The target is the ribosomal silencing factor RsfS from Aquificota: MATIEKLKTALQAASDKKAEEPVILDLRKLSALADFFLIISSSSDIHGRTIADEITKRLKEKGTIPLSVEGYDLGNWILIDYGDIIIHIFRPETRELYGLENLWIDAPRIEPVELLK

The starting binder is a nanobody, numbered sequentially along its chain: QWQLVESGGGLVQAGGSLRLSCTASGFLSDVTFVGWYRQTAGNEREWVALIFGPDITLYADSVKGRFTISRDNAKNTVYLQMNSLKPEDTAVYYCTALPVGESGPSGEYWGQGTPVTVSS

Backbone model:
Amino acid sequence: MATIEKLKTALQAASDKKAEEPVILDLRKLSALADFFLIISSSSDIHGRTIADEITKRLKEKGTIPLSVEGYDLGNWILIDYGDIIIHIFRPETRELYGLENLWIDAPRIEPVELLK
Amino acid sequence: QWQLVESGGGLVQAGGSLRLSCTASGFLSDVTFVGWYRQTAGNEREWVALIFGPDITLYADSVKGRFTISRDNAKNTVYLQMNSLKPEDTAVYYCTALPVGESGPSGEYWGQGTPVTVSS
């Protein structure tokens, strides 16, 4: 499955489950860790797990499973590793504390509306 | 200013094991991430294993199942247990940390590196 199609599917799944404040970092020129980060906020630990479940479900329906899922049980920071994309689902206070979207301050951002249409 | 000091590198035969250590002058409980990169001659550094936040671990595909990253906050040390080593694991291994409140790449601290050679 192409990287951009994984990203679109994940973003659409998150949006349909009312994920908040999506940020997409393009890391292709900055880090070998992943090609993209998708960073989103949840309103509760349960909401975060709901978003994670929908993302993994839709990607599985398209033949793609994650390499790992971390932090699912606690739910304050869920990391879904697909290799080329890494999805971070945060409670807002945890997102602010770690400031992950500023990890590479010069990373280009892709507007979510561009991917969804 | 943080300092990171790696140790535990050396020469090992394929199939063997090594444990790398990295001791930090700052508190490793206060990082956005801490972990290990490696570099082979003529190539850019590549990530190996990282701990994000309190306990979220991530491994490069090439090392998953063979390497284990761990952190001992009381000793202010991060470890890389490397099992089932292969000649392609030969590299200089670097410890890195990004303290909470800093942003990369300029806010990242790096150790001096510890060489690992895996002979066939």

The site is largely hydrophobic. Binder CDR2 covers target strand residues E70, W77, L79 and D81, while CDR1 and CDR3 meet a helical patch around target Y98, N102 and L103. Binder W47 and L50 rest against the target loop carrying A32 and L33.

All structures and effects on binding here are computed estimates, presumably sensible but never measured. Each mutant is built on the best design so far and compared with it, and its substitutions carry forward only if it ranks better.

## Mutant 1: positions 32 and 98

T32->V + L98->V ranks better, and both substitutions are kept. In CDR1, T32 gives up a hydrogen bond to the backbone of target Y98, and valine only grazes target W77, Y98, L100 and L103. In CDR3, the shorter V98 still reaches target L103. Binder F52 trades target L100 for L33. A small nonpolar residue may suit the greasy surroundings of position 32, although neither substitution is tested alone.

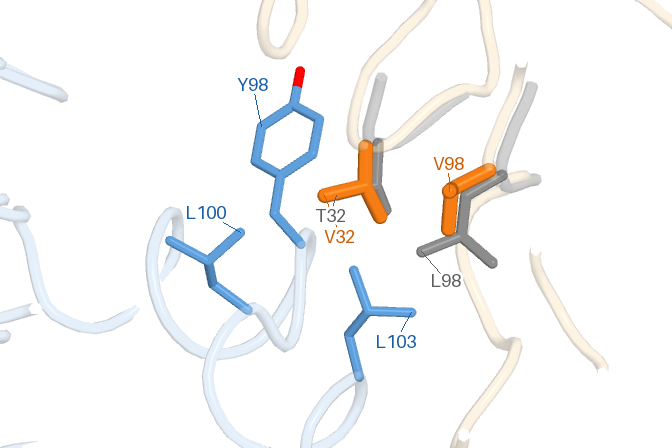
T32->V + L98->V, with old side chains in gray, new ones in orange, and target Y98, L100 and L103 in blue. Each close-up shows one of several predicted models, with close polar atoms joined by dashes; only those that persist from model to model count as bonds in the text.

## Mutant 2: positions 33, 100 and 102

Predicted affinity is higher with F33->Y + V100->I + E102->V, which becomes the best design so far. In CDR1, Y33 keeps phenylalanine's contacts with target L103 and W104. In CDR3, the longer I100 adds target L97 to Y98, while position 102 still only skims target L103. Wider nonpolar coverage and the removal of a charge beside a hydrophobic patch may both contribute.

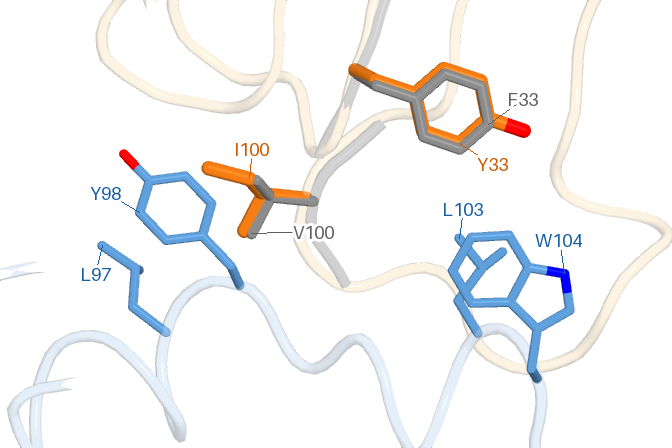
F33->Y + V100->I beside target L97, Y98, L103 and W104.

## Mutant 3: positions 103 and 104

S103->T + G104->S is predicted to be helpful and carries forward. Threonine, with its extra methyl, settles against target N102, which serine only brushed. The backbone hydrogen bond from binder position 104 moves from target N102 to L103, and S104 also leans on that leucine. Binder V32 now packs there too, while Y33 withdraws. The pair may seat CDR3 more firmly, since serine is less flexible than glycine.

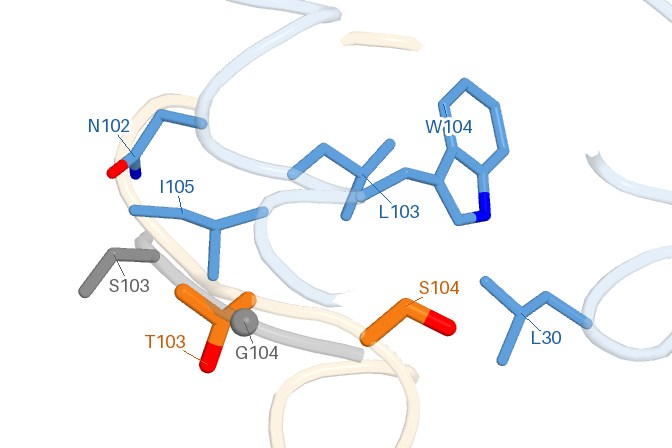
S103->T + G104->S with target L30, N102, L103, W104 and I105.

## Mutant 4: positions 32 and 102

Computed binding goes down sharply with V32->F + V102->Y. F32 reaches beyond target L103 to F37, W77, H88, Y98, L100 and W104, while binder Y102 stays peripheral. Binder S104 loses both its hydrogen bond and its packing with target L103. The ring at 32 touches more surface, but may wedge CDR3 out of place.

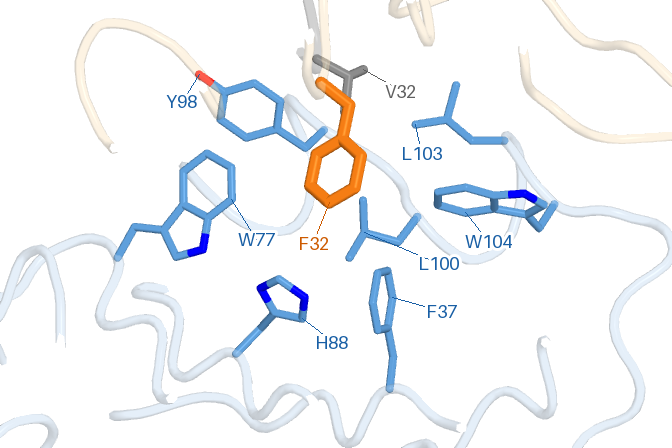
V32->F among target F37, W77, H88, Y98, L100, L103 and W104.

## Mutant 5: positions 52, 53 and 101

F52->I + G53->L + G101->N ranks far worse. Beforehand, F52 lies against target W77 and L79, G53 sits near target W77 and Y98, and G101 skims target N102. The mutant cannot be placed reliably, so its contacts are unknown. Losing the aromatic ring or crowding a glycine position could be responsible.

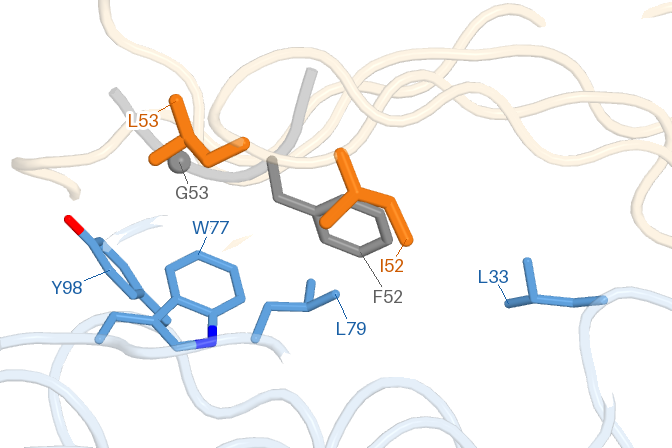
F52->I + G53->L with target L33, W77, L79 and Y98.

## Mutant 6: positions 33 and 52

Y33->F + F52->Y underperforms badly in silico. Without its hydroxyl, residue 33 keeps target W104 but exchanges target L33 for L103. Y52 retains target W77 and L79. Elsewhere, binder V32 loses its packing with target L103, S104 loses its backbone bond, and L58 shifts from target D81 to L79. Even conservative changes seem able to unsettle other contacts.

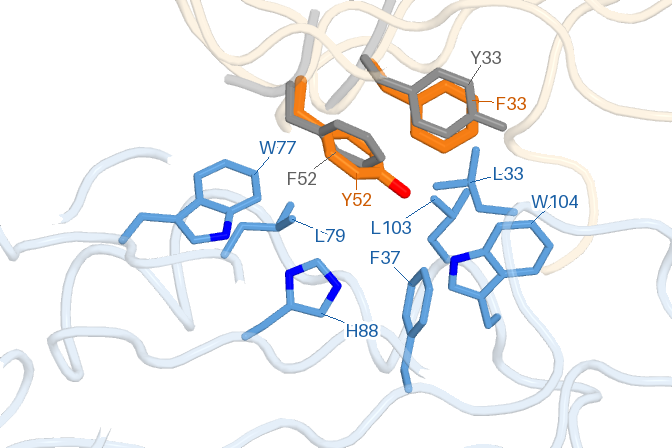
Y33->F + F52->Y amid target L33, W77, L79, L103 and W104.

## Mutant 7: positions 102 and 103

With V102->Q + T103->W, predicted affinity is much lower. Q102 has no lasting contact. Where threonine met only target N102, tryptophan also covers target G99 and L103 and hydrogen bonds to the backbone of Y98. Binder V32 and S104 both lose their hold on target L103, suggesting that the new contacts displace more useful ones.

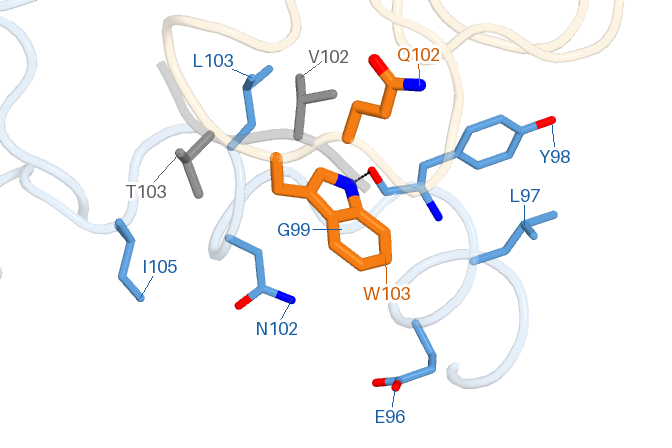
V102->Q + T103->W near target Y98, G99, N102 and L103.

## Mutant 8: positions 52 and 53

F52->L + G53->K is predicted to be very harmful. No dependable arrangement emerges to show new contacts. Leucine removes the flat ring that lay against target W77 and L79, and lysine may force bulk and charge into the space beside target W77 and Y98.

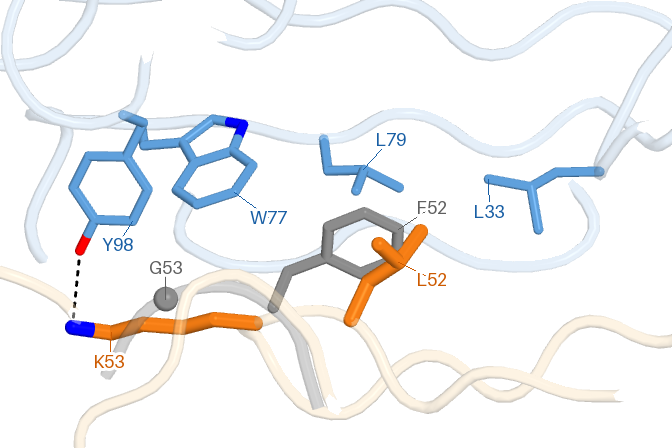
F52->L + G53->K with target L33, W77, L79 and Y98.

## Mutant 9: positions 100 and 103

The pair I100->W + T103->V ranks much worse. Tryptophan finds the same partners as isoleucine, target L97 and Y98, while residue 103 leaves target N102 for I105. Binder V32 and S104 stop packing against target L103. Extra bulk, or the loss of a hydroxyl beside the polar target N102, may shift CDR3.

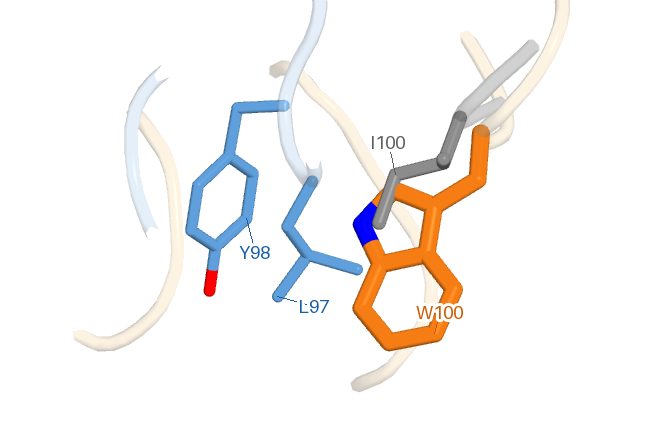
I100->W against target L97 and Y98.

## Mutant 10: positions 98 and 100

V98->Y + I100->M sends computed binding steeply down. Both positions keep their partners: target L103 for the tyrosine, and target L97 and Y98 for the methionine. However, binder Y33 moves from target W104 to L103, V32 loses that leucine, and the S104 backbone bond disappears. Crowding around target L103 is a plausible cause.

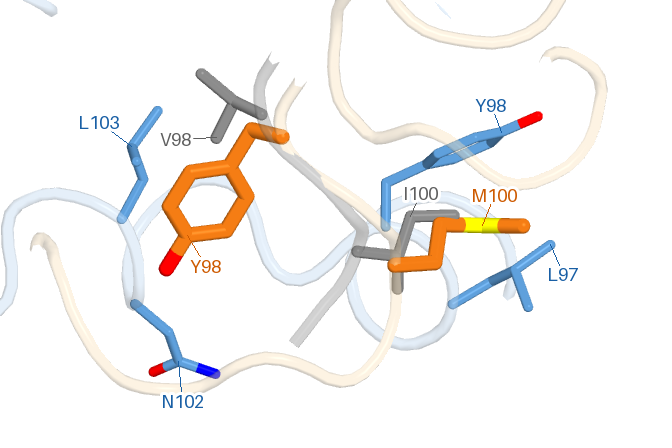
V98->Y + I100->M beside target L97, Y98, N102 and L103.

## Mutant 11: positions 57, 58 and 102

Predicted affinity is far lower for T57->R + L58->N + V102->M. Arginine, like threonine, barely reaches target E70, despite its opposite charge. N58 replaces packing against target D81 with hydrogen bonds to S68 and D81. M102 gains packing and a backbone bond with target L103, as binder V32 and S104 lose their packing there. The new polar bonds may not repay the cost of shedding water.

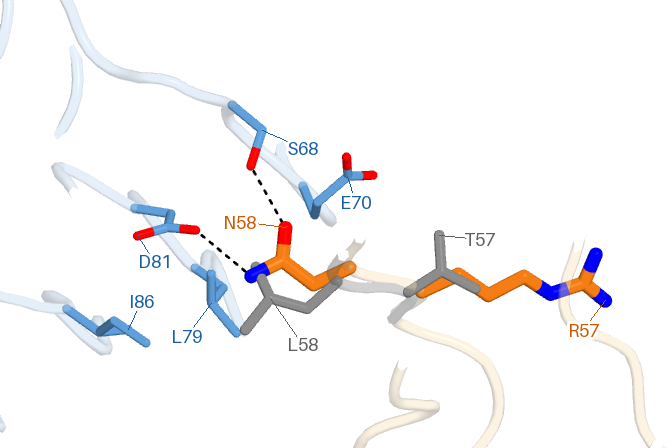
T57->R + L58->N over target S68, E70, L79, D81 and I86.

## Mutant 12: positions 56, 58 and 100

I56->V + L58->V + I100->A underperforms severely in silico. The original side chains cover target E70, W77 and L79 from position 56, target D81 from 58, and target L97 and Y98 from 100. The mutant's placement is too uncertain to interpret, but shortening all three probably removes too much nonpolar surface.

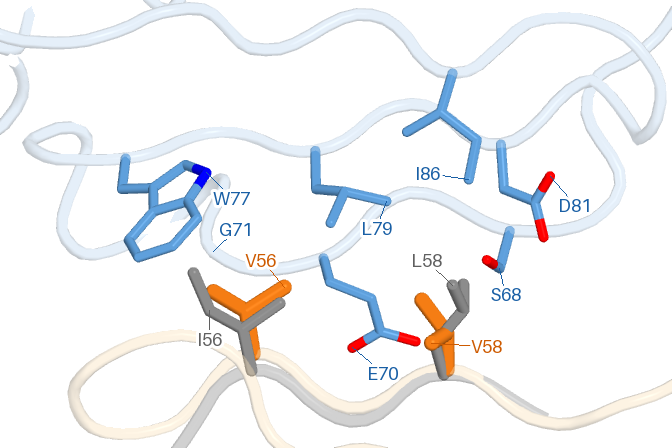
I56->V + L58->V with target E70, W77, L79 and D81.

## Mutant 13: positions 56 and 98

I56->W + V98->I is predicted to be strongly harmful. W56 keeps target E70, W77 and L79 and adds G71, while I98 still meets target L103. Binder V32's packing and S104's backbone bond with that leucine are lost. Either enlargement could tilt the binder away from its earlier fit.

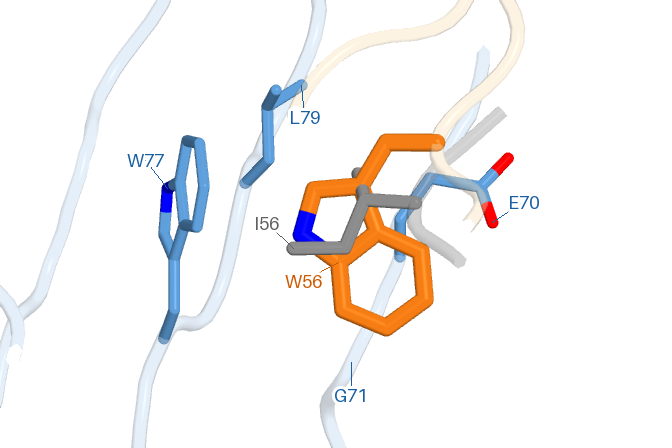
I56->W against target E70, G71, W77 and L79.

## Mutant 14: positions 52 and 100

Computed binding goes far down for F52->N + I100->T. The binder adopts a different orientation, with residue 52 leaving target W77 and L79 for L97. Residue 100 loses target L97 and Y98 and finds no stable replacement. Polar side chains appear poorly suited to anchoring these hydrophobic patches.

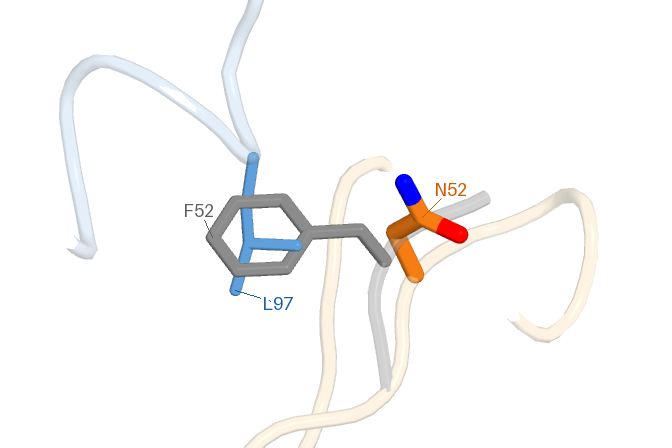
F52->N near target L97, with the old binder laid onto the new pose.

## Mutant 15: positions 53 and 58

G53->D + L58->P ranks far below the best design so far. Without a trustworthy modelled complex, contacts cannot explain this. Aspartate would put a charge near target W77 and Y98, while proline removes the leucine resting on target D81 and may distort the CDR2 backbone.

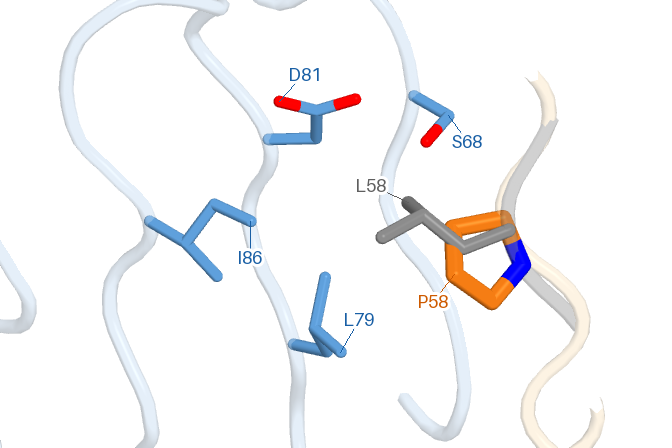
L58->P near target S68, L79, D81 and I86, with the mutant laid onto the earlier design's pose.

## Mutant 16: positions 33, 57 and 59

Y33->W + T57->N + Y59->M has much lower predicted affinity. W33 keeps target W104 but swaps target L33 for L103, which binder V32 loses, as also happens in mutant 6. Position 57 still grazes target E70, and 59 has no steady contact before or after. Tyrosine may fit best at 33, though effects within CDR2 cannot be excluded.

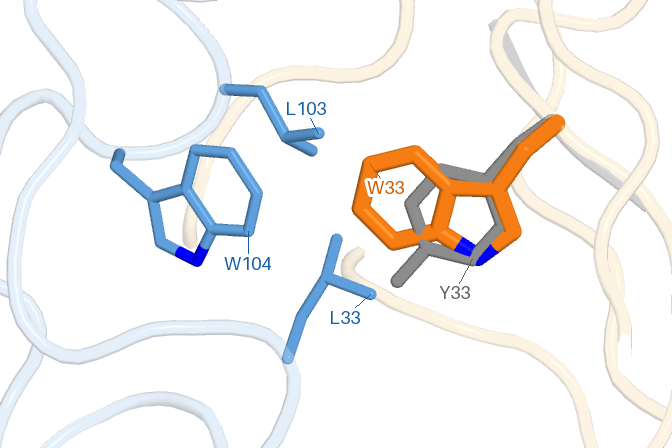
Y33->W beside target L33, L103 and W104.

## Mutant 17: positions 53 and 100

In silico, G53->W + I100->F underperforms by a wide margin. No reliable binding arrangement is found. Large rings replace a glycine close to target W77 and Y98 and an isoleucine against target L97 and Y98. Every mutant replacing G53 shares this uncertain placement, suggesting a need for little bulk or a glycine-specific backbone shape, although each carries other substitutions.

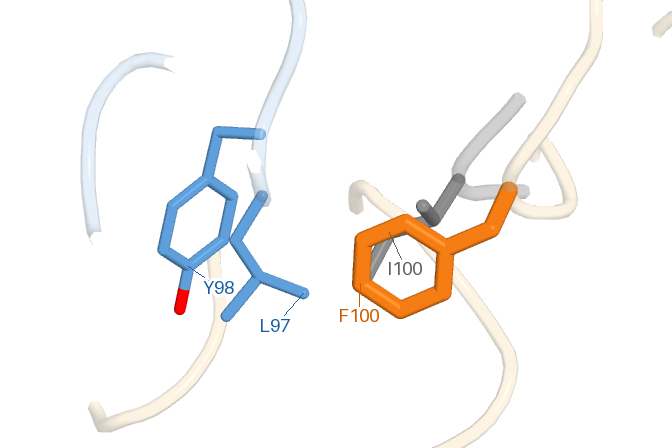
I100->F with target L97 and Y98.

## The resulting design

The best design overall is mutant 3, which ranks far better than the start and carries T32->V + F33->Y + L98->V + V100->I + E102->V + S103->T + G104->S.

Its sequence is: QWQLVESGGGLVQAGGSLRLSCTASGFLSDVVYVGWYRQTAGNEREWVALIFGPDITLYADSVKGRFTISRDNAKNTVYLQMNSLKPEDTAVYYCTAVPIGVTSPSGEYWGQGTPVTVSS

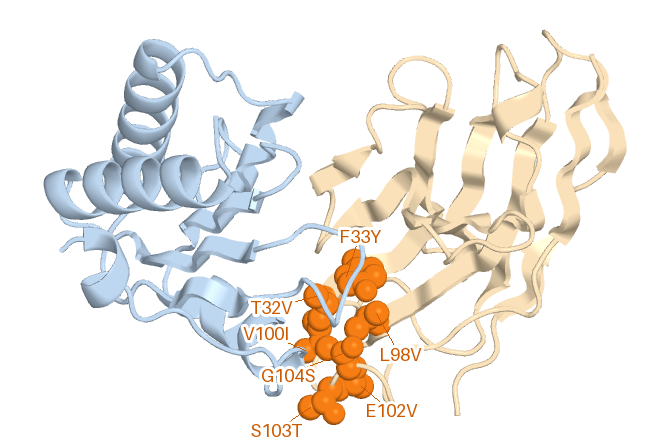
The whole complex, with the target in pale blue, the binder in pale orange, and side chains that differ from the start as orange spheres.

The predicted interface is confident, but substitutions always come in groups, so preferences at single positions remain inferences. Around target L103, the predictions favor compact binder residues: V32, V98 and S104, with the backbone hydrogen bond from S104 intact. Nearby, they favor binder Y33 against target L33 and W104, a medium aliphatic I100 against target L97 and Y98, and a small polar T103 against target N102.

On the target strands, they favor hydrophobic cover from binder F52, I56 and L58, with glycine retained at 53. Binder W47 and L50 hold the target loop around L33, P54 meets target Y98, and K64 hydrogen bonds to the backbone of target L67.

The predictions disfavor shrinking the hydrophobic anchors at binder positions 52, 56, 58 and 100 or making them polar, and they disfavor large rings at 32, 53, 56, 98, 100 or 103. They favor preserving the close fit around target L103 over adding contacts that disturb it.